Engineer: The binder covers a surface of helices and strands on an ArnR1-like winged helix-turn-helix domain-containing protein from Archaeoglobales.

The target sequence is: MPKKEKKSVLDYLDSYALQIMKPLKNGETTYSDLMIKSKLVRSNFNKRLGELLKLKLVRVAYSESKRRPFYSLTPAGKRILELLEEIERVYSEQVGELVNKQ

The starting binder is a nanobody, numbered sequentially rather than by an antibody scheme: QVQLVESGGGLVQAGGSLRLSCAASGRTSSINAMGWFRQAPGKEREIVGAILLVVGLTYYADSVRGRVTISRDYAQNTVYLQMNSLKPEDTAVYYCAASPDLPGGGDEFLGGVDYWGQGTQVTVSS

In silico complex, binder last:
Amino acid sequence: MPKKEKKSVLDYLDSYALQIMKPLKNGETTYSDLMIKSKLVRSNFNKRLGELLKLKLVRVAYSESKRRPFYSLTPAGKRILELLEEIERVYSEQVGELVNKQ
Amino acid sequence: QVQLVESGGGLVQAGGSLRLSCAASGRTSSINAMGWFRQAPGKEREIVGAILLVVGLTYYADSVRGRVTISRDYAQNTVYLQMNSLKPEDTAVYYCAASPDLPGGGDEFLGGVDYWGQGTQVTVSS
Repeated sequence: MPKKEKKSVLDYLDSYALQIMKPLKNGETTYSDLMIKSKLVRSNFNKRLGELLKLKLVRVAYSESKRRPFYSLTPAGKRILELLEEIERVYSEQVGELVNKQ
Repeated sequence: QVQLVESGGGLVQAGGSLRLSCAASGRTSSINAMGWFRQAPGKEREIVGAILLVVGLTYYADSVRGRVTISRDYAQNTVYLQMNSLKPEDTAVYYCAASPDLPGGGDEFLGGVDYWGQGTQVTVSS
């Protein structure tokens, strides 16, 4: 049996990942609030959130005071989100500006 | 297309211990959360505890906190509920539950359960 191909973290860092990670910039949130803020349908949300947890870009911890799990960015997740947002900014400034000047 | 089979229920004296098992089979790779619920006669079904399989996070209802532990045997797709210091109030049918979703805790998990086991009776005598 051939071994499973090793995937790059980049295979998982698309617009759906950004839609989940951006709401977490300002702190932890619940599952329900994160899904709402992500604007993803449940199936896409669950799949991508699970992948972000496996990649350790998002973490989950149980809040004893609120009796439910809370989600947040890890240090790596925060750094990667910053880089992804910079990629979007550069594209908008360099390519979007060129298209607009036509 | 997931089957859940509970085992380990029975009669035990107050103060005793019991370990429940839940073996999952079928398309188990799509399951992201598993948990244990219980229902006493005339009462609503309530969560006992859950595990988020992706990260191994466990959490428990207040009524059992400190007395139960959920663990898993990843190689055999089996989740366990270890119950200690059992009380007559713990008498109930215990259900294994599984969901492909990553729901929140407690009642949010209940609303997202796709698969239930048949249940196993736990009776704690005084």

How do they meet?

Analyst: All structures and binding effects here are computed predictions, not experimental measurements. The binder's CDR2 loop lies against target L53, K54, V60, A61, Y62 and P69, while CDR3 reaches target S32, R42, N46, L49 and R68. Framework residues D62 and R65 form salt bridges with target R67 and E64, respectively.

Engineer: Each candidate is compared with the baseline, the best design so far. What does the binder swap L102W do?

Analyst: L102 in CDR3 rests against target L49. The candidate comes out behind in the prediction, with no reliable bound arrangement. Tryptophan's double ring may be too large for the space.

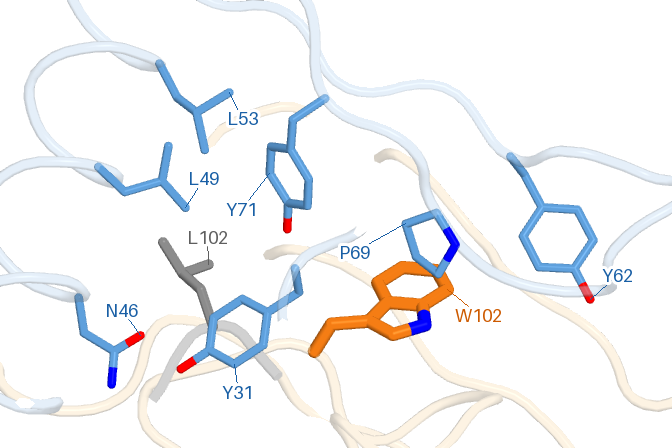
L102W is overlaid on the earlier pose, with the old side chain gray, the new one orange and target residues including Y31, L49 and L53 blue. Only one of the repeated predictions is pictured each time, with dashes for its possible hydrogen bonds; the description keeps to bonds found in a majority of the models.

Engineer: What about G104V, also in CDR3?

Analyst: The glycine only grazes target Y31 and P69. The candidate scores about level with the baseline, which stays. The binder shifts, and valine meets target Y62 and R67, making a backbone hydrogen bond with the latter. Losing the framework salt bridges and binder D101's contact with target R42 may cancel that gain.

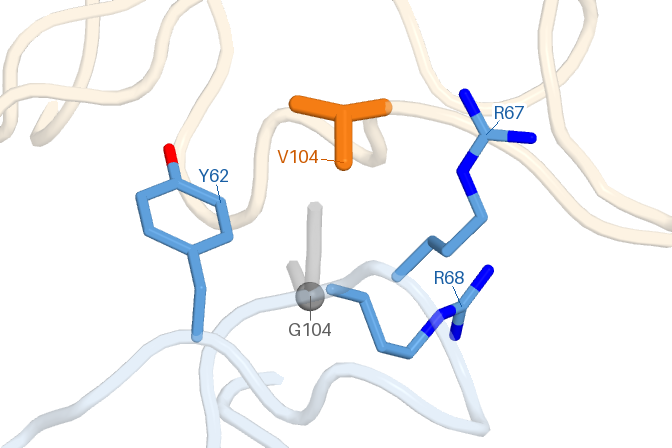
G104V is shown near target Y62, R67 and R68, with the old binder overlaid on the new pose.

Engineer: And V54Y in CDR2?

Analyst: V54 lies against target K54. The predicted effect is negative, and no dependable pose emerges. This spot beside the target helix may lack room for an aromatic ring.

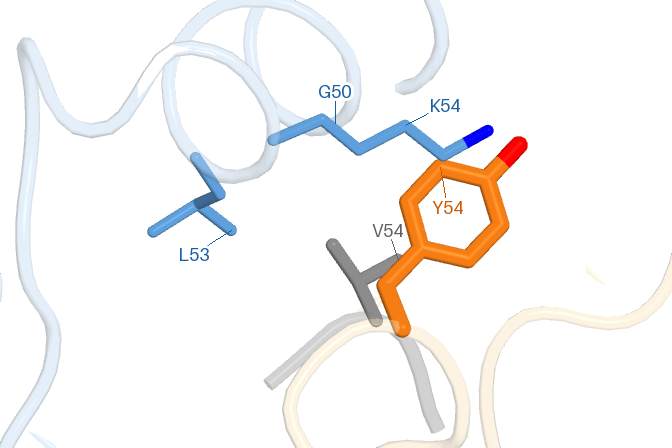
V54Y is overlaid on the earlier pose beside target G50, L53 and K54.

Engineer: How does G104T fare?

Analyst: It replaces the same glycine near target Y31 and P69, and comes out roughly even, so it is not kept. The pose shifts, with threonine touching target Y62 and bonding backbone to backbone with target R67. Packing grows elsewhere, but the same contacts disappear as with valine, suggesting a similar trade.

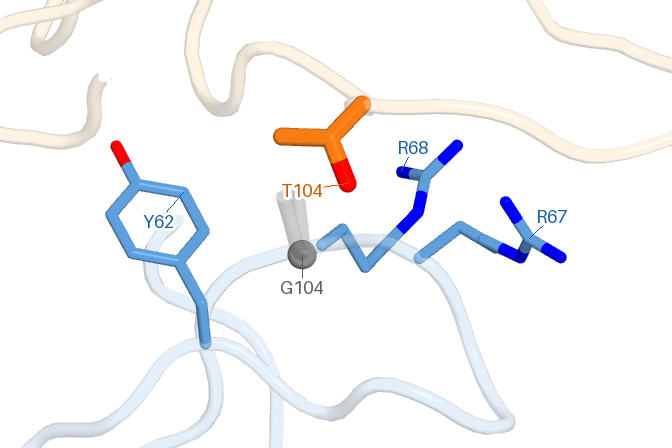
G104T appears beside target Y62, R67 and R68, with the old binder overlaid on the new pose.

Engineer: And asparagine there, G104N?

Analyst: Again the glycine has little contact to give up. This candidate scores below the baseline and cannot be placed reliably. Asparagine lacks the branching near the backbone that valine and threonine share, which might matter, but no contacts establish a cause.

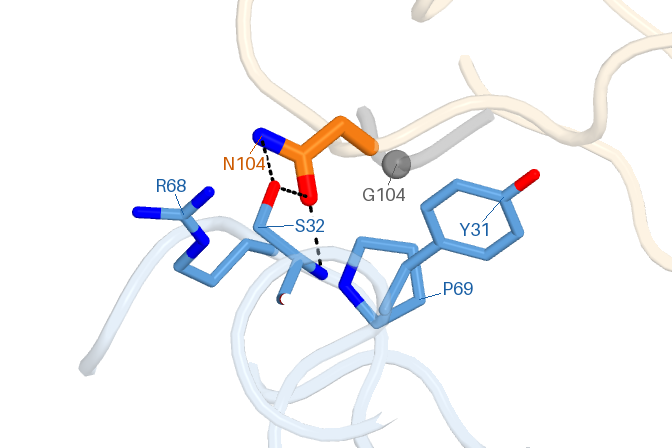
G104N is shown with target Y31, S32, R68 and P69.

Engineer: What happens with Y59H in CDR2?

Analyst: Y59 sits against target Y62 and P69. The predicted effect is neutral, so tyrosine stays. Histidine retains target Y62, and CDR3 gains contacts with target L53 and Y71. Meanwhile binder L52 leaves target V60, and binder E108 loses target S32 and R68. These changes plausibly balance.

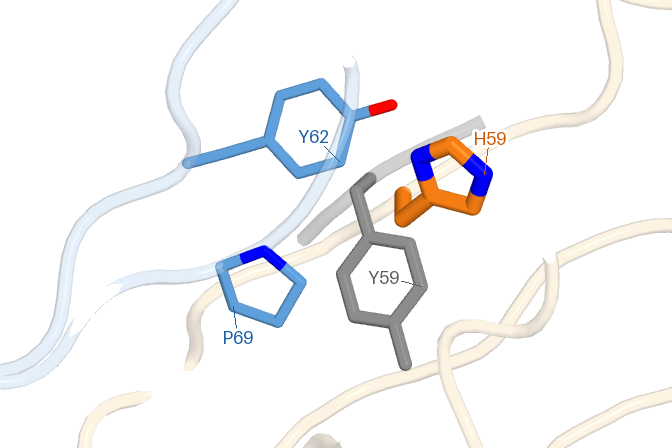
Y59H appears beside target Y62 and P69.

Engineer: What does a negative charge do in V54D?

Analyst: The valine's partner is target K54. The swap comes out behind in the prediction, without a trustworthy pose. Although lysine is positive, its stem is nonpolar. Together with the tyrosine result, this suggests that compact hydrophobic packing suits the position.

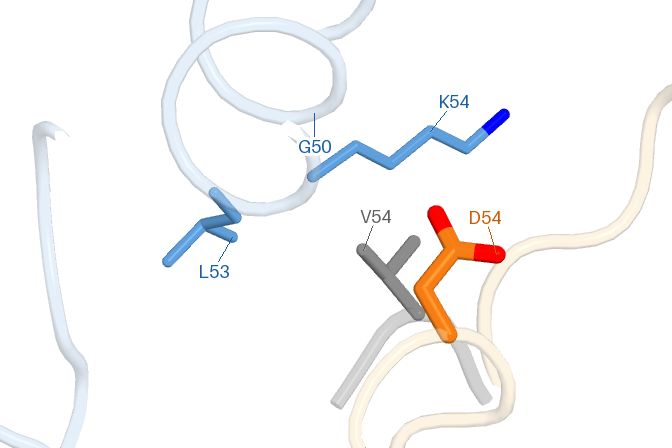
V54D is overlaid on the earlier pose near target G50, L53 and K54.

Engineer: How about L52Q?

Analyst: L52 in CDR2 contacts target V60. The candidate scores below the baseline, and its placement is uncertain. Burying a polar amide against valine probably costs hydrogen bonds to water without replacing them.

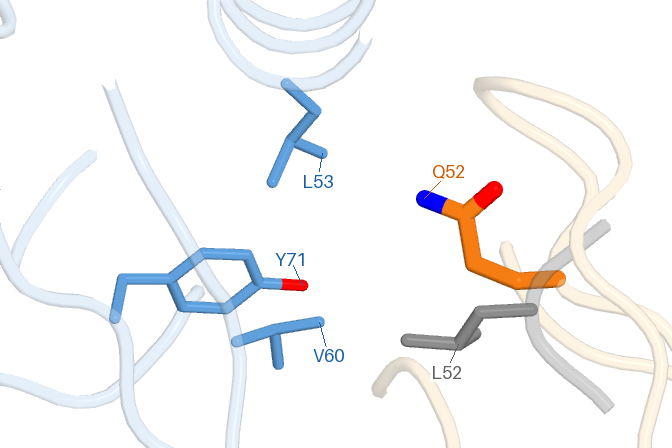
L52Q is shown with target L53, V60 and Y71.

Engineer: Suppose L52K, V55R, D101Y and P103D come together.

Analyst: Binder L52 and V55 touch target V60 and L53, respectively. Binder D101 meets target R42 and hydrogen-bonds to N46, while binder P103 skims target Y31 and Y71. The predicted effect is negative, with no credible pose. New charges on a largely nonpolar surface could be responsible, but no single swap can be blamed.

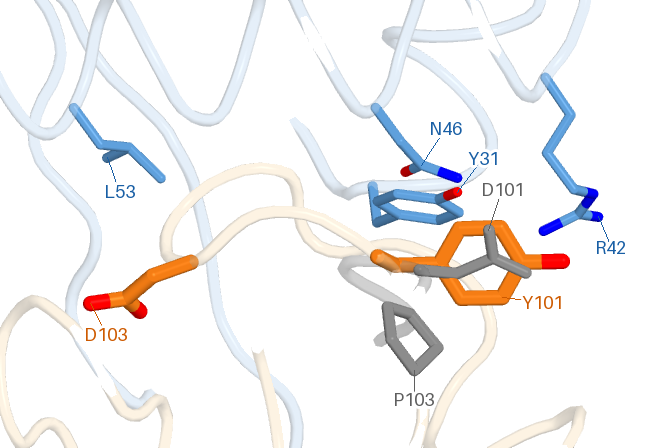
D101Y and P103D are overlaid on the earlier pose near target Y31, R42, N46 and L53.

Engineer: What about L57Y?

Analyst: L57 in CDR2 lies along the target strand at V60 and A61. Tyrosine comes out behind in the prediction and leaves the bound arrangement unresolved. A rigid ring may fit this strand less well than leucine.

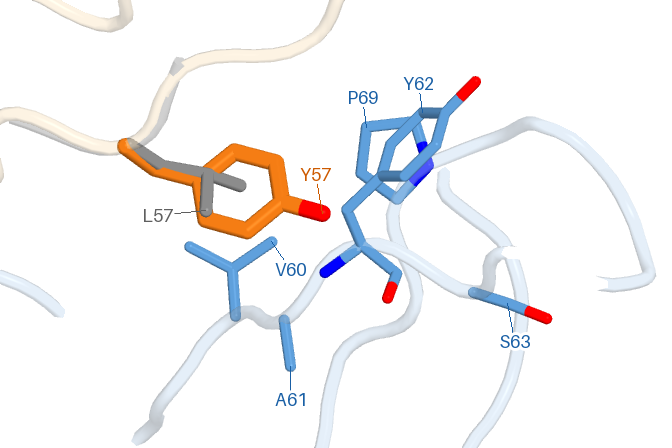
L57Y is overlaid on the earlier pose beside target V60, A61, Y62 and P69.

Engineer: And P100E, D101G, L102F and G105L together in CDR3?

Analyst: Binder P100 has no steady partner, D101 meets target R42 and N46, L102 touches target L49, and G105 brushes target R68 and P69. The candidate scores above the baseline, and all four swaps carry forward.

Binder F102 nestles among target Y31, N46, L49, G50 and L53. Binder E100 makes a backbone hydrogen bond with target N46, L105 reaches target P69, and G101 keeps only faint contact. Elsewhere, binder V55 gains target V60, while E108 loses its bond to target S32. Phenylalanine plausibly fills a pocket, but its contribution is not isolated.

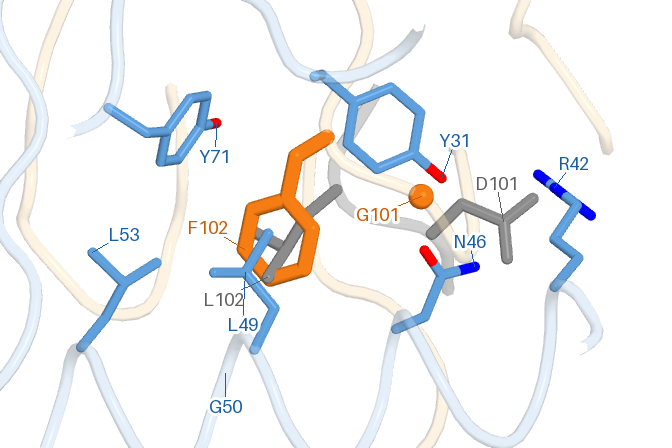
L102F and D101G are shown among target Y31, R42, N46, L49 and L53.

Engineer: From that baseline, what does F102W do?

Analyst: F102 occupies the pocket between target Y31 and the helix carrying L49. The candidate comes out far behind in the prediction, with no reliable pose. Tryptophan now trails both leucine and phenylalanine, which suggests a size or shape limit.

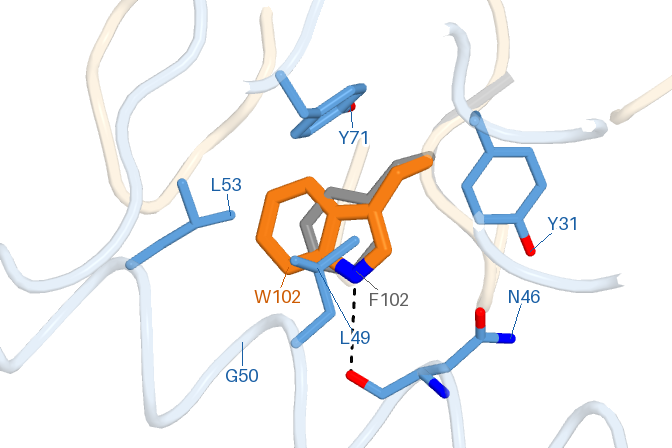
F102W appears among target Y31, N46, L49, L53 and Y71.

Engineer: And next door, P103G?

Analyst: The proline lightly touches target Y31 and P69. The predicted effect is positive, and glycine joins the baseline. Its own contacts remain faint, but binder F102 gains a backbone hydrogen bond with target Y71. Removing proline's ring may let the loop adopt the necessary shape.

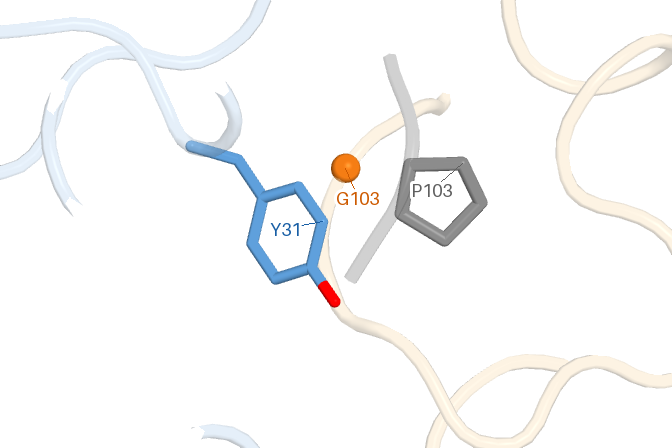
P103G is shown beside target Y31.

Engineer: How does L57F compare?

Analyst: L57 still rests on target V60 and A61. Phenylalanine scores below the baseline, even though it also reaches target Y62 and P69, and binder L110 gains target S32 and M35. The contacts don't explain this, but both aromatic swaps here point toward a preference for leucine's shape.

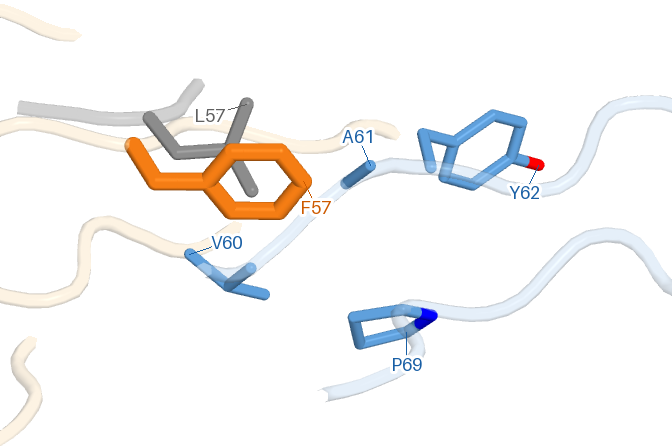
L57F appears with target V60, A61, Y62 and P69.

Engineer: What about L52I?

Analyst: L52 leans on target V60. The candidate comes out ahead in the prediction and becomes the baseline. Isoleucine contacts target P69, and binder F102 adds packing against target Y71. Moving the branch may refine the fit while preserving the nonpolar character that glutamine lacks.

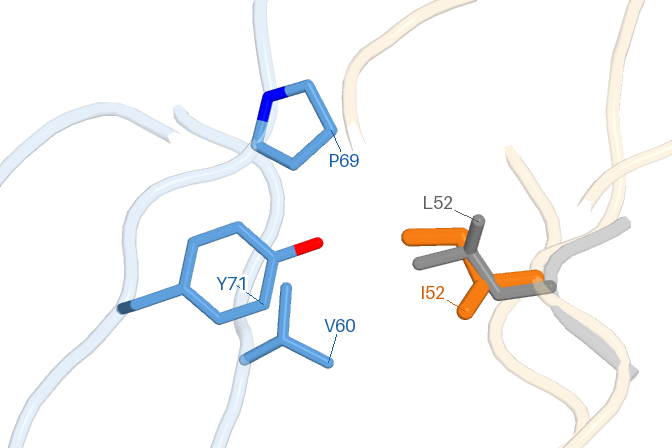
L52I is shown near target V60, P69 and Y71.

Engineer: What does L110E do in CDR3?

Analyst: L110 lies against target S32, M35 and I36. The predicted effect is positive, so the swap is kept. Glutamate hydrogen-bonds to the backbone of target Y31 and S32 and to the S32 side chain, and lies against target R68 in a salt bridge. Binder Y59 loses target P69. Exposed backbone amides at the start of a helix often welcome a carboxylate, which probably helps here.

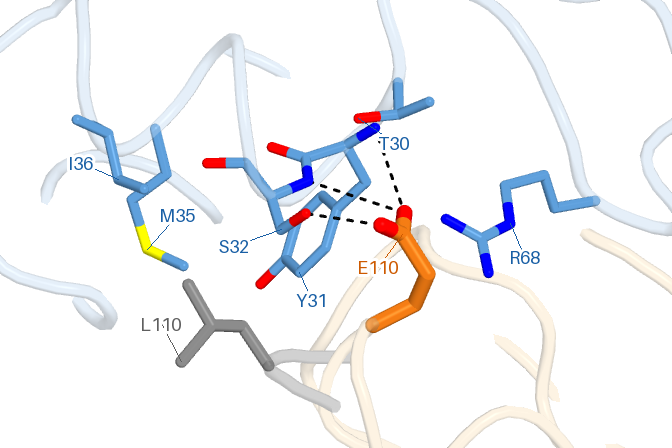
L110E appears among target Y31, S32, M35, I36 and R68.

Engineer: And E110Y?

Analyst: E110 holds that polar network with target Y31, S32 and R68. Tyrosine scores below the baseline. It touches target T30, S32 and R68 and hydrogen-bonds to the arginine, while binder Y59 regains target P69. Those contacts apparently cannot replace the charge pairing and bonds to the backbone.

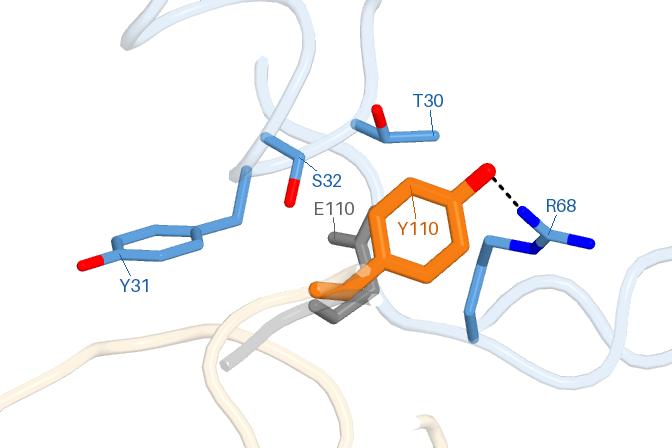
E110Y is shown with target T30, Y31, S32 and R68.

Engineer: How about G103N?

Analyst: G103 makes only glancing contact with target Y31 and P69. The swap comes out behind in the prediction. Asparagine presses against target Y31, and binder E110 loses its hydrogen bonds to target Y31 and S32. Since proline also trails glycine, having no side chain here may help nearby residues settle.

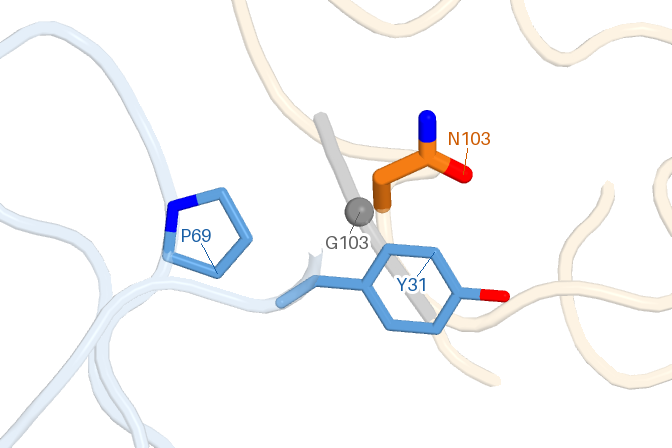
G103N appears beside target Y31 and P69.

Engineer: What happens with D114G?

Analyst: D114 in CDR3 forms a salt bridge with target R42. The predicted effect is negative, so aspartate stays. Glycine has no lasting target contact, and the missing charge pair is the likely cost.

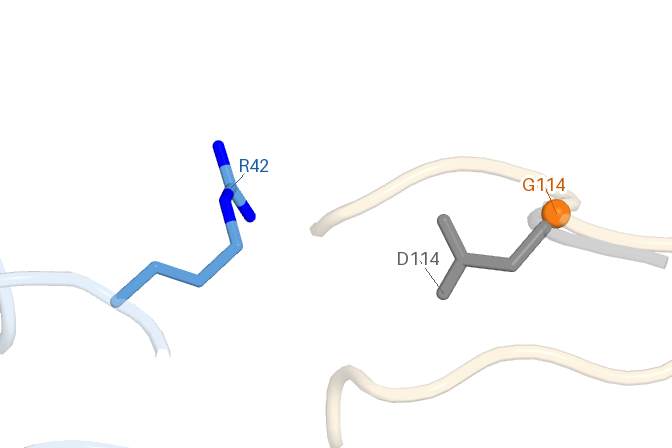
D114G is shown near target R42.

Engineer: Which design is best overall?

Analyst: The one carrying L52I, P100E, D101G, L102F, P103G, G105L and L110E. It comes out far ahead of the start in the prediction, with a confidently modelled interface.

Its sequence is: QVQLVESGGGLVQAGGSLRLSCAASGRTSSINAMGWFRQAPGKEREIVGAIILVVGLTYYADSVRGRVTISRDYAQNTVYLQMNSLKPEDTAVYYCAASEGFGGLGDEFEGGVDYWGQGTQVTVSS

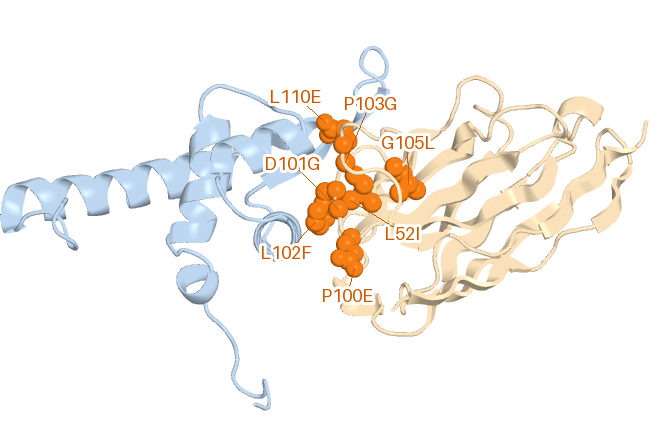
The whole final complex shows the target in pale blue, the binder in pale orange and side chains that differ from the start as orange spheres.

Engineer: So what does this target want from a binder?

Analyst: The predictions favor a closely fitted nonpolar core. Binder F102 sits in the pocket lined by target Y31, L49, L53 and Y71, with glycine preferred beside it at 103. In CDR2, aliphatic I52, V54, V55 and L57 cover target L53, K54, V60, A61 and P69. Binder position 59 tolerates tyrosine or histidine against target Y62.

Around that core, they favor complementary charges, especially binder E110 by target Y31, S32 and R68, and binder D114 opposite target R42. Binder D62, R65 and D107 also pair with target R67, E64 and R68, respectively, though none is tested alone and D62 lies close to the like-charged target E64.

The predictions argue against tryptophan at binder position 102, aromatic rings at 54, 57 or 110, polar replacements at 52 or 54, and asparagine at 103 or 104. They favor side chains whose shape and charge match the local surface over ones that simply touch more of it.